Researcher: This site on the molecular chaperone DnaJ from Verrucomicrobiota mixes greasy and aromatic side chains with charged and polar ones, so a binder has to cover the former without stranding the latter. Ours is a nanobody, numbered sequentially rather than by an antibody scheme.

Target: MASRAEQFQVLVTGQPQNSLFRFSLAQALLNEARAAESVPHFEFCVASKSDWMMPRILLGKVLLQLGRTTEAKPLLGAALQLAIEQQHEEPERELRAILADI

Starting binder: DVQLVESGGGLVQPGGSLRLSCAASGFTFDDYVMSWFRQAPGKEREFIGAISGLGGGTYYADSEKGRFTISRDNSKNTLYLQMNSLRPEDTAVYYCAATWNGFLDDADKYYYWGQGTLVTVSS

Modeller: Nothing here is measured; the structures and outcomes are all computed predictions. Initially, the binder's CDR1 loop meets target Q86 and H88, CDR2 lies around target L20 and W52, and CDR3 reaches the helices bearing target R4, F8 and Q27.

Researcher: Would L54->W with G57->M be a step backward for this binder?

Modeller: No, a predicted step forward, and this mutant becomes the working design. In CDR2, tryptophan keeps leucine's contacts with target K49 and W52, reaches L20 and hydrogen-bonds to S19. Methionine lies against target N18, S19 and L20, where glycine offers almost nothing. The added coverage may outweigh the loss of binder G56's hydrogen bond to target N18 and binder F103's contact with target R4.

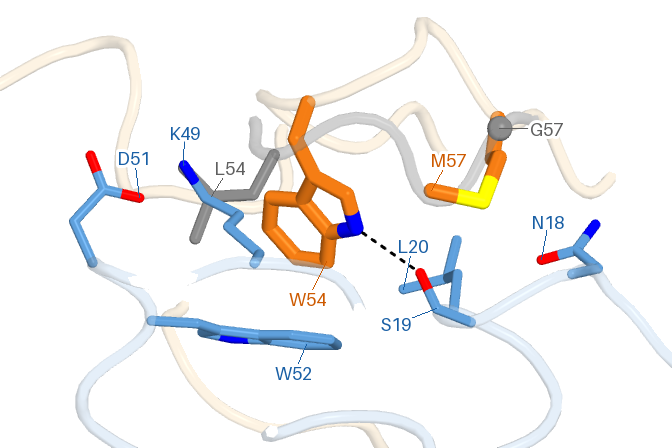
L54->W and G57->M, with old side chains gray, new ones orange, and target residues including S19, L20 and W52 blue. In every panel, a dashed line is a polar contact in that particular model; the description keeps to bonds found in a majority of the models.

Researcher: Comment on whether D31->Y favours or disfavours binding.

Modeller: It favours predicted binding and is kept. In the working design, this CDR1 aspartate only grazes target Q86 and H88. Tyrosine rests against target D51 and Q86 and hydrogen-bonds to D51, plausibly because it offers both a broad ring and a hydroxyl donor. Binder T28 also gains contact with target Q86, and binder Y32 a hydrogen bond to target H88.

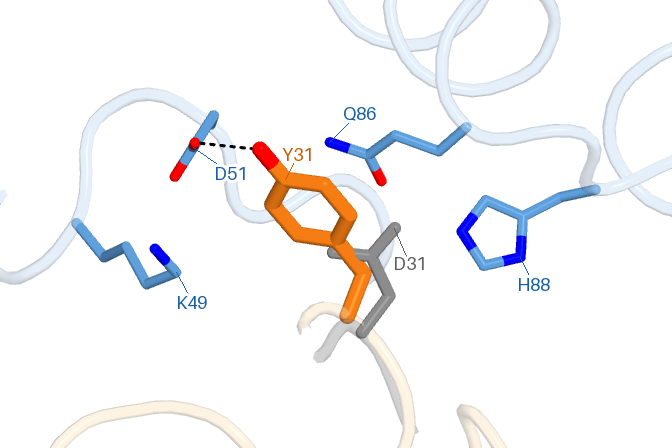
D31->Y beside target K49, D51, Q86 and H88.

Researcher: Would S52->D make the binder better?

Modeller: Probably not; the prediction looks worse, so serine stays. Aspartate makes fuller contact with target L20, but placing a charge against that hydrocarbon may cost hydration without compensation. The new contacts of binder T28 and Y32 also disappear.

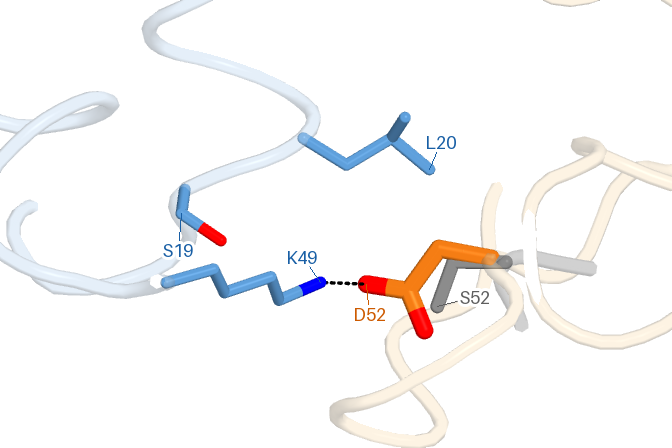
S52->D near target S19, L20 and K49.

Researcher: Does the mutant with N101->Y and Y111->K hold the target more tightly?

Modeller: Seemingly not; its modelled grip loosens greatly, and both substitutions are dropped. Binder N101 in CDR3 hydrogen-bonds to target Q27, while binder Y111 only brushes target E90. Losing that bond could matter, but the mutant cannot be placed reliably, and neither substitution can be singled out.

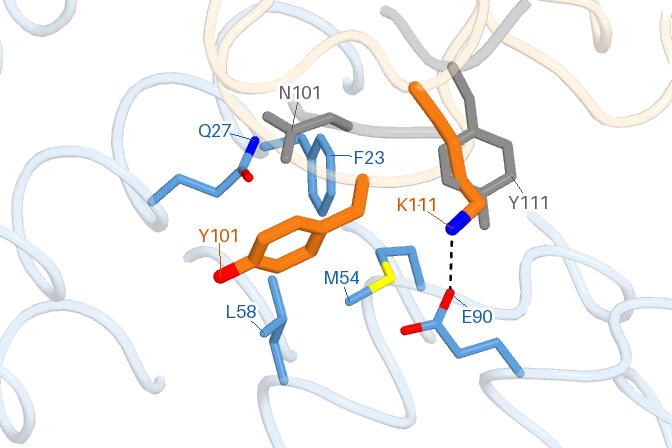
N101->Y and Y111->K with target F23, Q27 and E90.

Researcher: Does F103->S reduce how well the binder holds on?

Modeller: Yes, the predicted hold is sharply reduced, so phenylalanine stays. Its ring extends from CDR3 to nestle among target F8, Q27, A28 and N31. Small, polar serine presumably leaves that helical surface uncovered, and no dependable bound arrangement emerges.

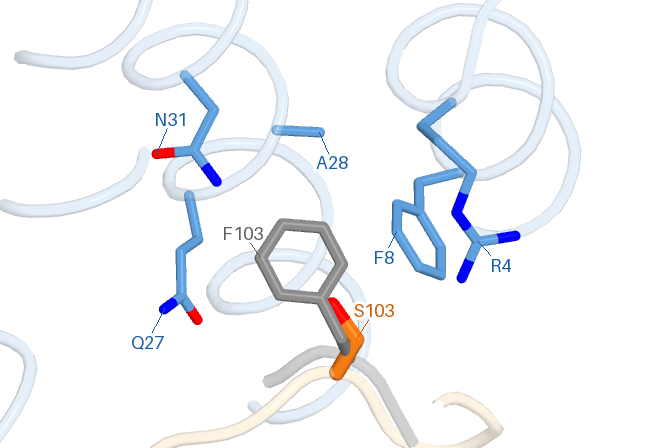
F103->S laid onto the earlier design's pose, by target F8, Q27, A28 and N31.

Researcher: True or false: relative to the working design, W54->G would favour binding.

Modeller: False; it is predicted to disfavour binding strongly and is discarded. The tryptophan spans target L20, K49 and W52. Glycine has no side chain to cover them and makes the loop more flexible, either of which could explain why the binder's placement becomes uncertain.

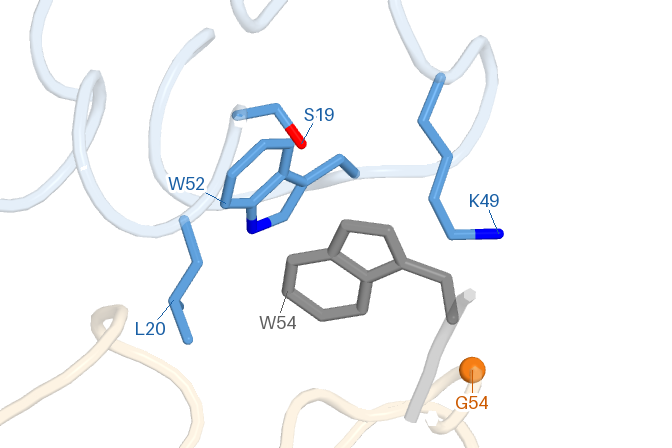
W54->G superimposed on the earlier design's pose, with target L20, K49 and W52.

Researcher: Would V33->I be a step backward?

Modeller: No, the prediction is more like standing still, and valine remains. Isoleucine's extra carbon brings this CDR1 position properly against target L20, and CDR2 gains some packing. However, the binder's other CDR1 residues lose hydrogen bonds to target D51 and H88, so gains and losses may cancel.

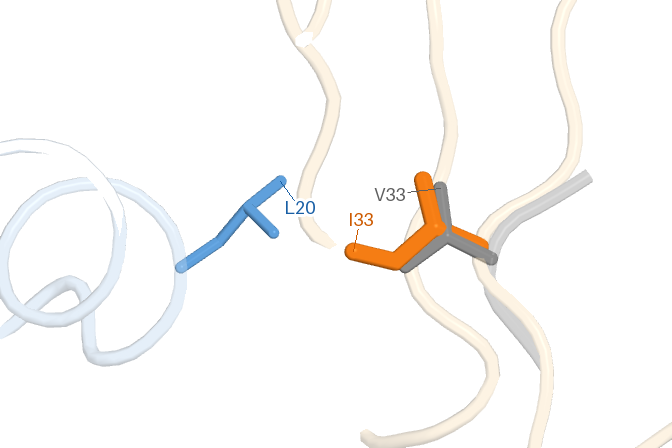
V33->I next to target L20.

Researcher: Does W54->L favour or disfavour binding?

Modeller: It disfavours modelled binding, so tryptophan is retained. Leucine only skims target K49 and D51, whereas the larger ring covers target L20, K49 and W52. Because binder M57 is still present, this reversal shows that the tryptophan contributes in its own right.

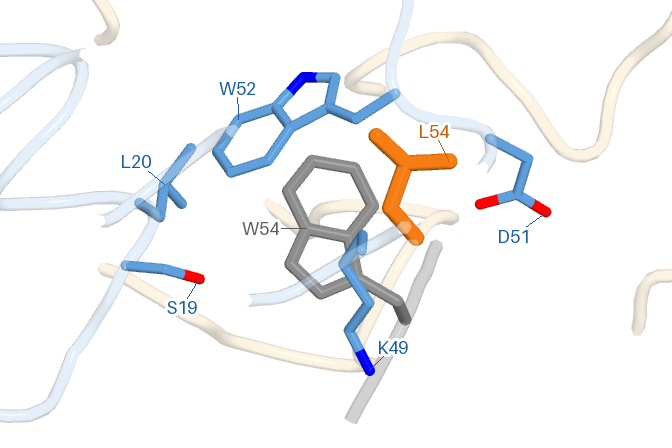
W54->L among target L20, K49, D51 and W52.

Researcher: Would T28->L improve the binder?

Modeller: Probably not; it looks worse in the prediction, and threonine stays. Either side chain touches target Q86 from CDR1, but with leucine, binder Y32 loses its hydrogen bond to target H88. The loop may shift, though the contacts offer no firm explanation.

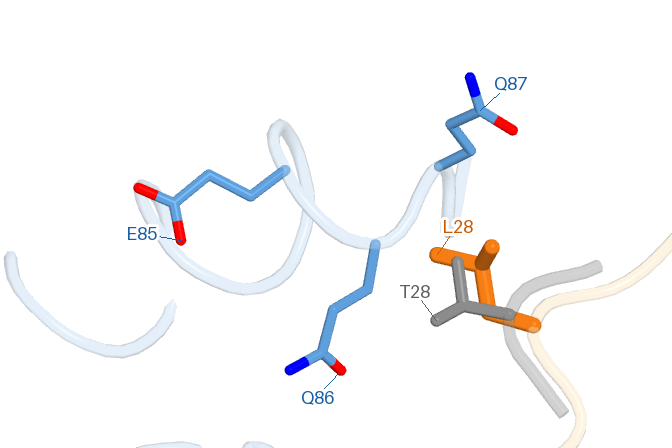
T28->L alongside target E85, Q86 and Q87.

Researcher: Does the Y31->S mutant grip the target more tightly?

Modeller: Seemingly not; its expected grip is far looser, with no trustworthy pose, so tyrosine remains. Serine keeps a hydroxyl but is probably too short to reach target D51, and it has no ring to lay against target Q86.

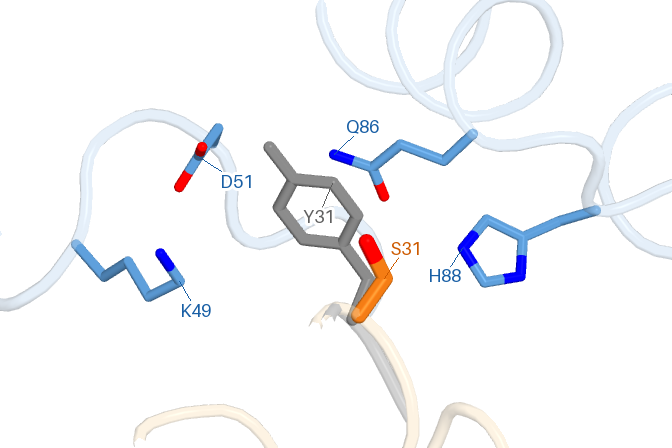
Y31->S laid onto the earlier design's pose, near target D51, Q86 and H88.

Researcher: Do G102->P and D105->S together weaken the hold?

Modeller: Yes, the computed hold is much weaker, and neither is kept. In CDR3, the backbone of G102 hydrogen-bonds to target S24 and Q27, and binder D105 forms a salt bridge with target R4. Proline restricts the backbone and removes its amide hydrogen, while serine removes the charge. Either could explain why the mutant finds no clear position.

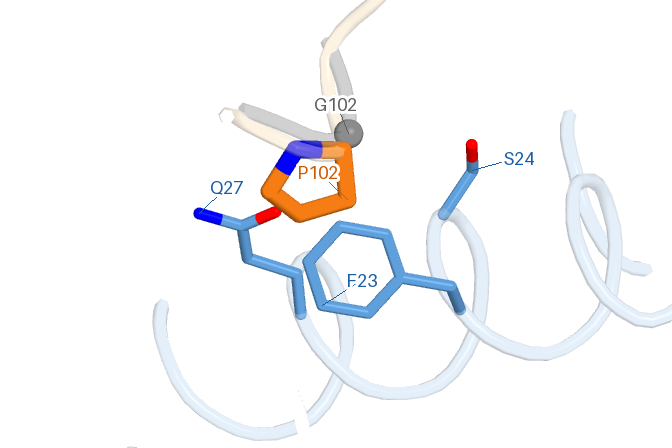
G102->P superimposed on the earlier design's pose, with target F23, S24 and Q27.

Researcher: True or false: W54->G with Y111->N would favour binding.

Modeller: False; predicted binding is far worse, the placement is unreliable, and the pair is dropped. Glycine again gives up the packing on target L20, K49 and W52. Since that substitution is damaging alone, we learn little about binder Y111, which scarcely meets target E90.

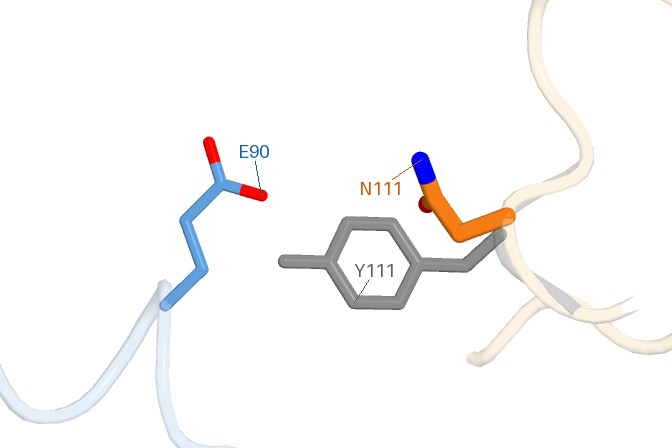
Y111->N laid onto the earlier design's pose, near target E90.

Researcher: Would F27->N set the binder back?

Modeller: No, it is a predicted advance and joins the working design. This CDR1 phenylalanine only brushes target Q87, and asparagine makes no lasting contact. Binder T28 loses its packing on target Q86, and CDR1's hydrogen bonds to target D51 and H88 vanish, so the contacts do not explain the gain.

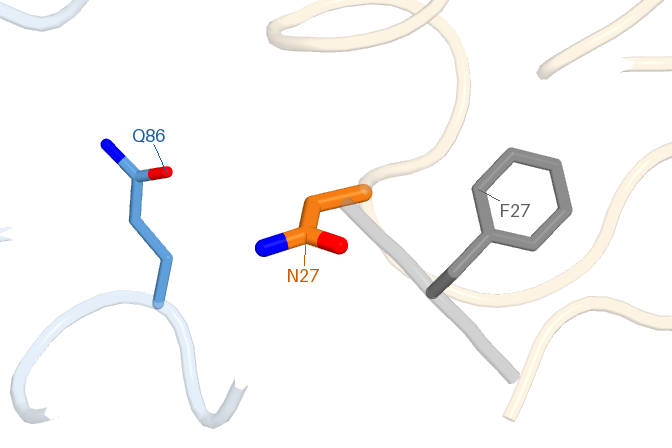
F27->N near target Q86, with the old binder laid onto the new pose.

Researcher: Comment on whether Y31->T with W54->E favours binding.

Modeller: The pair heavily disfavours predicted binding, gives no convincing complex and is rejected. Threonine removes the ring lying on target D51 and Q86, and glutamate removes the one on target K49 and W52. Any attraction between glutamate and that lysine seems insufficient, though the substitutions' effects cannot be separated.

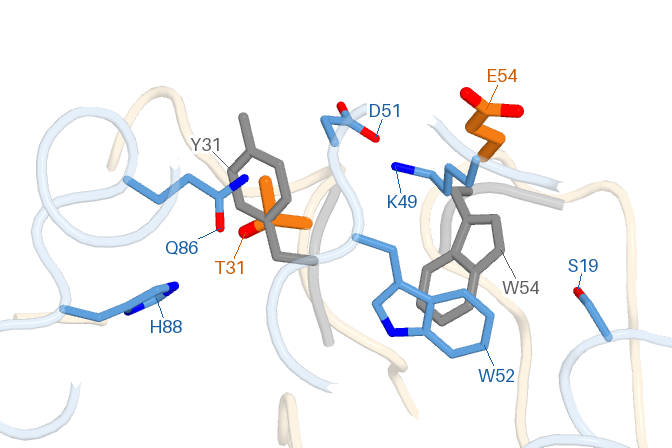
Y31->T and W54->E with target K49, D51, W52 and Q86.

Researcher: Would S52->L make the binder better?

Modeller: Probably not; it is predicted to be far worse and is not adopted. Serine hardly reaches target L20, and leucine would seem a natural partner for it, yet no reliable pose results. Its branched side chain may fit poorly in this part of CDR2.

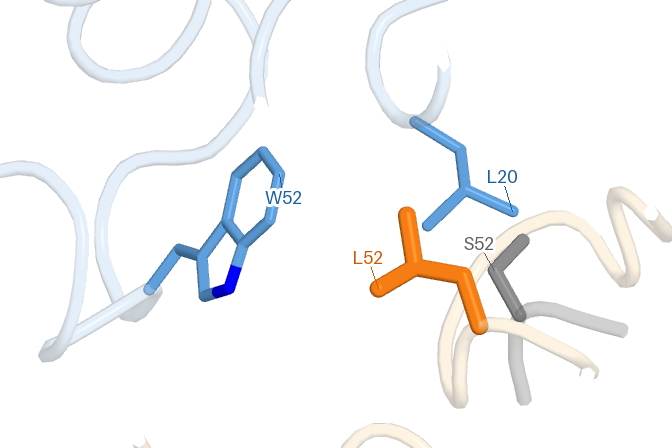
S52->L beside target L20 and W52.

Researcher: Does the mutant with Y32->M and S52->M hold on more tightly?

Modeller: Seemingly yes, by the prediction, and both enter the working design. Binder M52 settles against target L20 and W52, perhaps because an unbranched, flexible chain fits where leucine cannot. Binder M32 has no persistent contact, replacing a tyrosine that by now only grazes target H88. Binder Y31 regains its hydrogen bond to target D51, while CDR3 sheds some packing. The credit belongs to the pair.

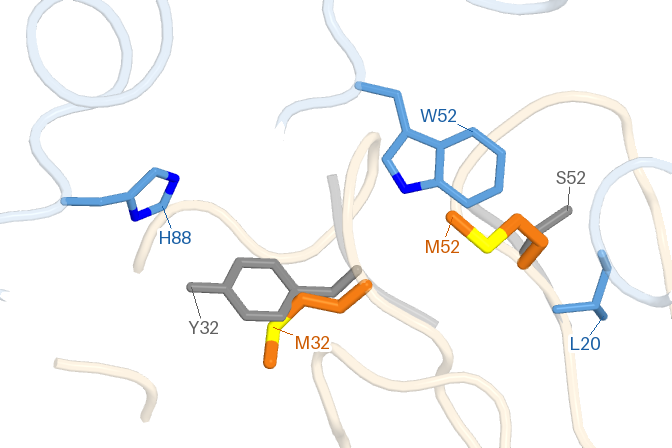
Y32->M and S52->M with target L20, W52 and H88.

Researcher: Does L104->W reduce the hold?

Modeller: Yes, the modelled hold is reduced, so leucine stays in CDR3. It sits against target F8, L20 and F21; tryptophan keeps these, adds target L11 and hydrogen-bonds to S24. But binder Y31 loses its bond to target D51, and CDR2 loses contacts with target S19 and L20. Extra bulk here may nudge the other loops out of place.

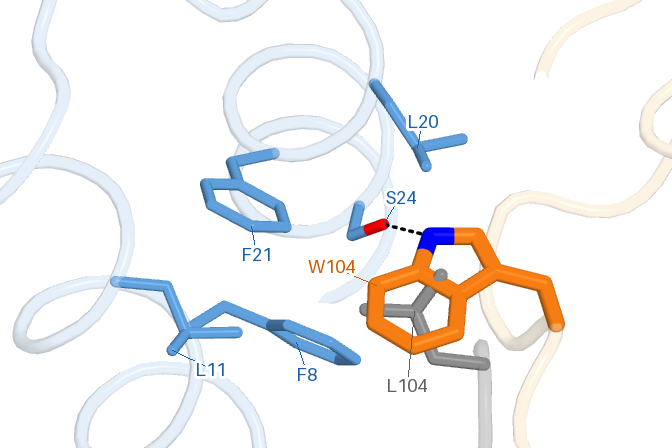
L104->W among target F8, L11, L20, F21 and S24.

Researcher: True or false: M52->Y would favour binding.

Modeller: False; it is expected to disfavour binding greatly, and methionine remains. The mutant has no well-defined position on the target. A rigid ring probably cannot follow methionine's path to target L20 and W52, consistent with leucine's poor showing.

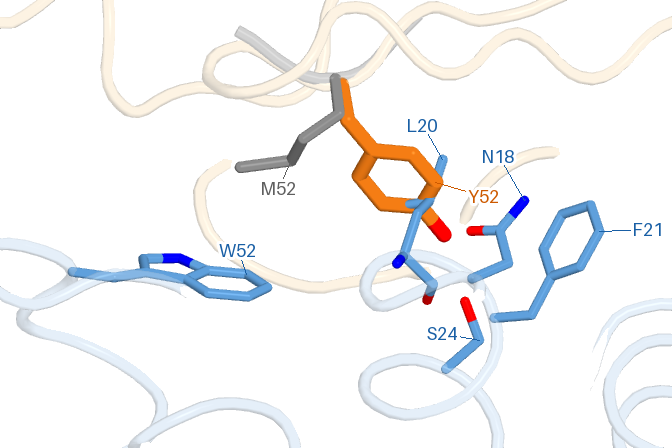
M52->Y laid onto the earlier design's pose, by target L20, F21 and W52.

Researcher: Would N27->Y with N101->E be a step backward?

Modeller: No, predicted binding is about level, and the working design is unchanged. Binder position 27 stays at the fringe of target H88, and binder position 101 only skims target F23 and Q27 with either residue. Such marginal contact may explain the tolerance, although opposing effects could also cancel.

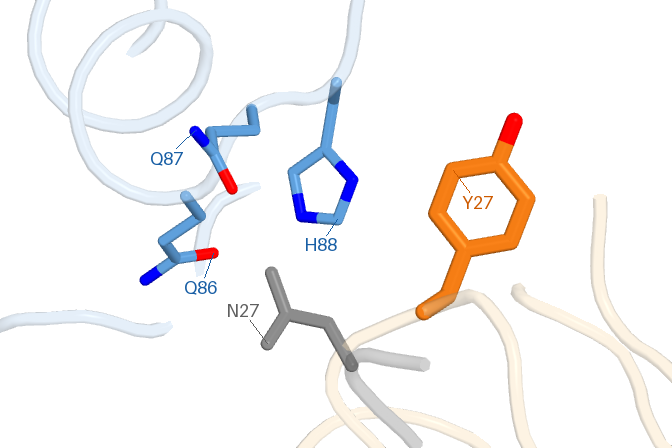
N27->Y near target Q86, Q87 and H88.

Researcher: Which design comes out best overall?

Modeller: The one carrying F27->N, D31->Y, Y32->M, S52->M, L54->W and G57->M. It is predicted to bind far better than the starting nanobody, with a confidently modelled interface.

Final binder: DVQLVESGGGLVQPGGSLRLSCAASGNTFDYMVMSWFRQAPGKEREFIGAIMGWGGMTYYADSEKGRFTISRDNSKNTLYLQMNSLRPEDTAVYYCAATWNGFLDDADKYYYWGQGTLVTVSS

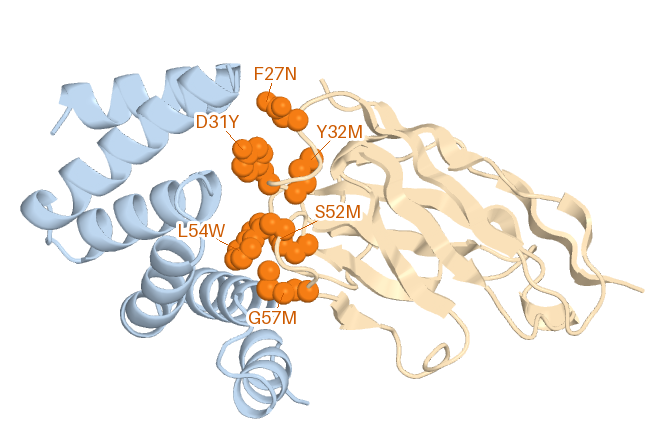
The final complex, with the target pale blue, the binder pale orange, and side chains that differ from the start as orange spheres.

Researcher: What does this target want from a binder?

Modeller: The predictions favour aromatic rings at binder positions 31, 54 and 103: tyrosine to cover and hydrogen-bond target D51, tryptophan across target K49 and W52, and phenylalanine against target F8, Q27 and A28. Around target L20 they favour hydrophobic chains of suitable shape, with flexible methionines at binder 52 and 57, each introduced as part of a pair, and leucine at 104.

The modelled interface also keeps binder G102's backbone against target S24 and Q27 and binder D105 paired with target R4, though these are only changed together. Binder Y59 covers target L11 and F21, and binder W100 meets target M54 and H88, but neither is varied.

The predictions argue against shrinking the rings at binder 31, 54 and 103, putting aspartate, leucine or tyrosine at 52, or enlarging 104 to tryptophan. They favour an added contact when the rest of the interface can accommodate it.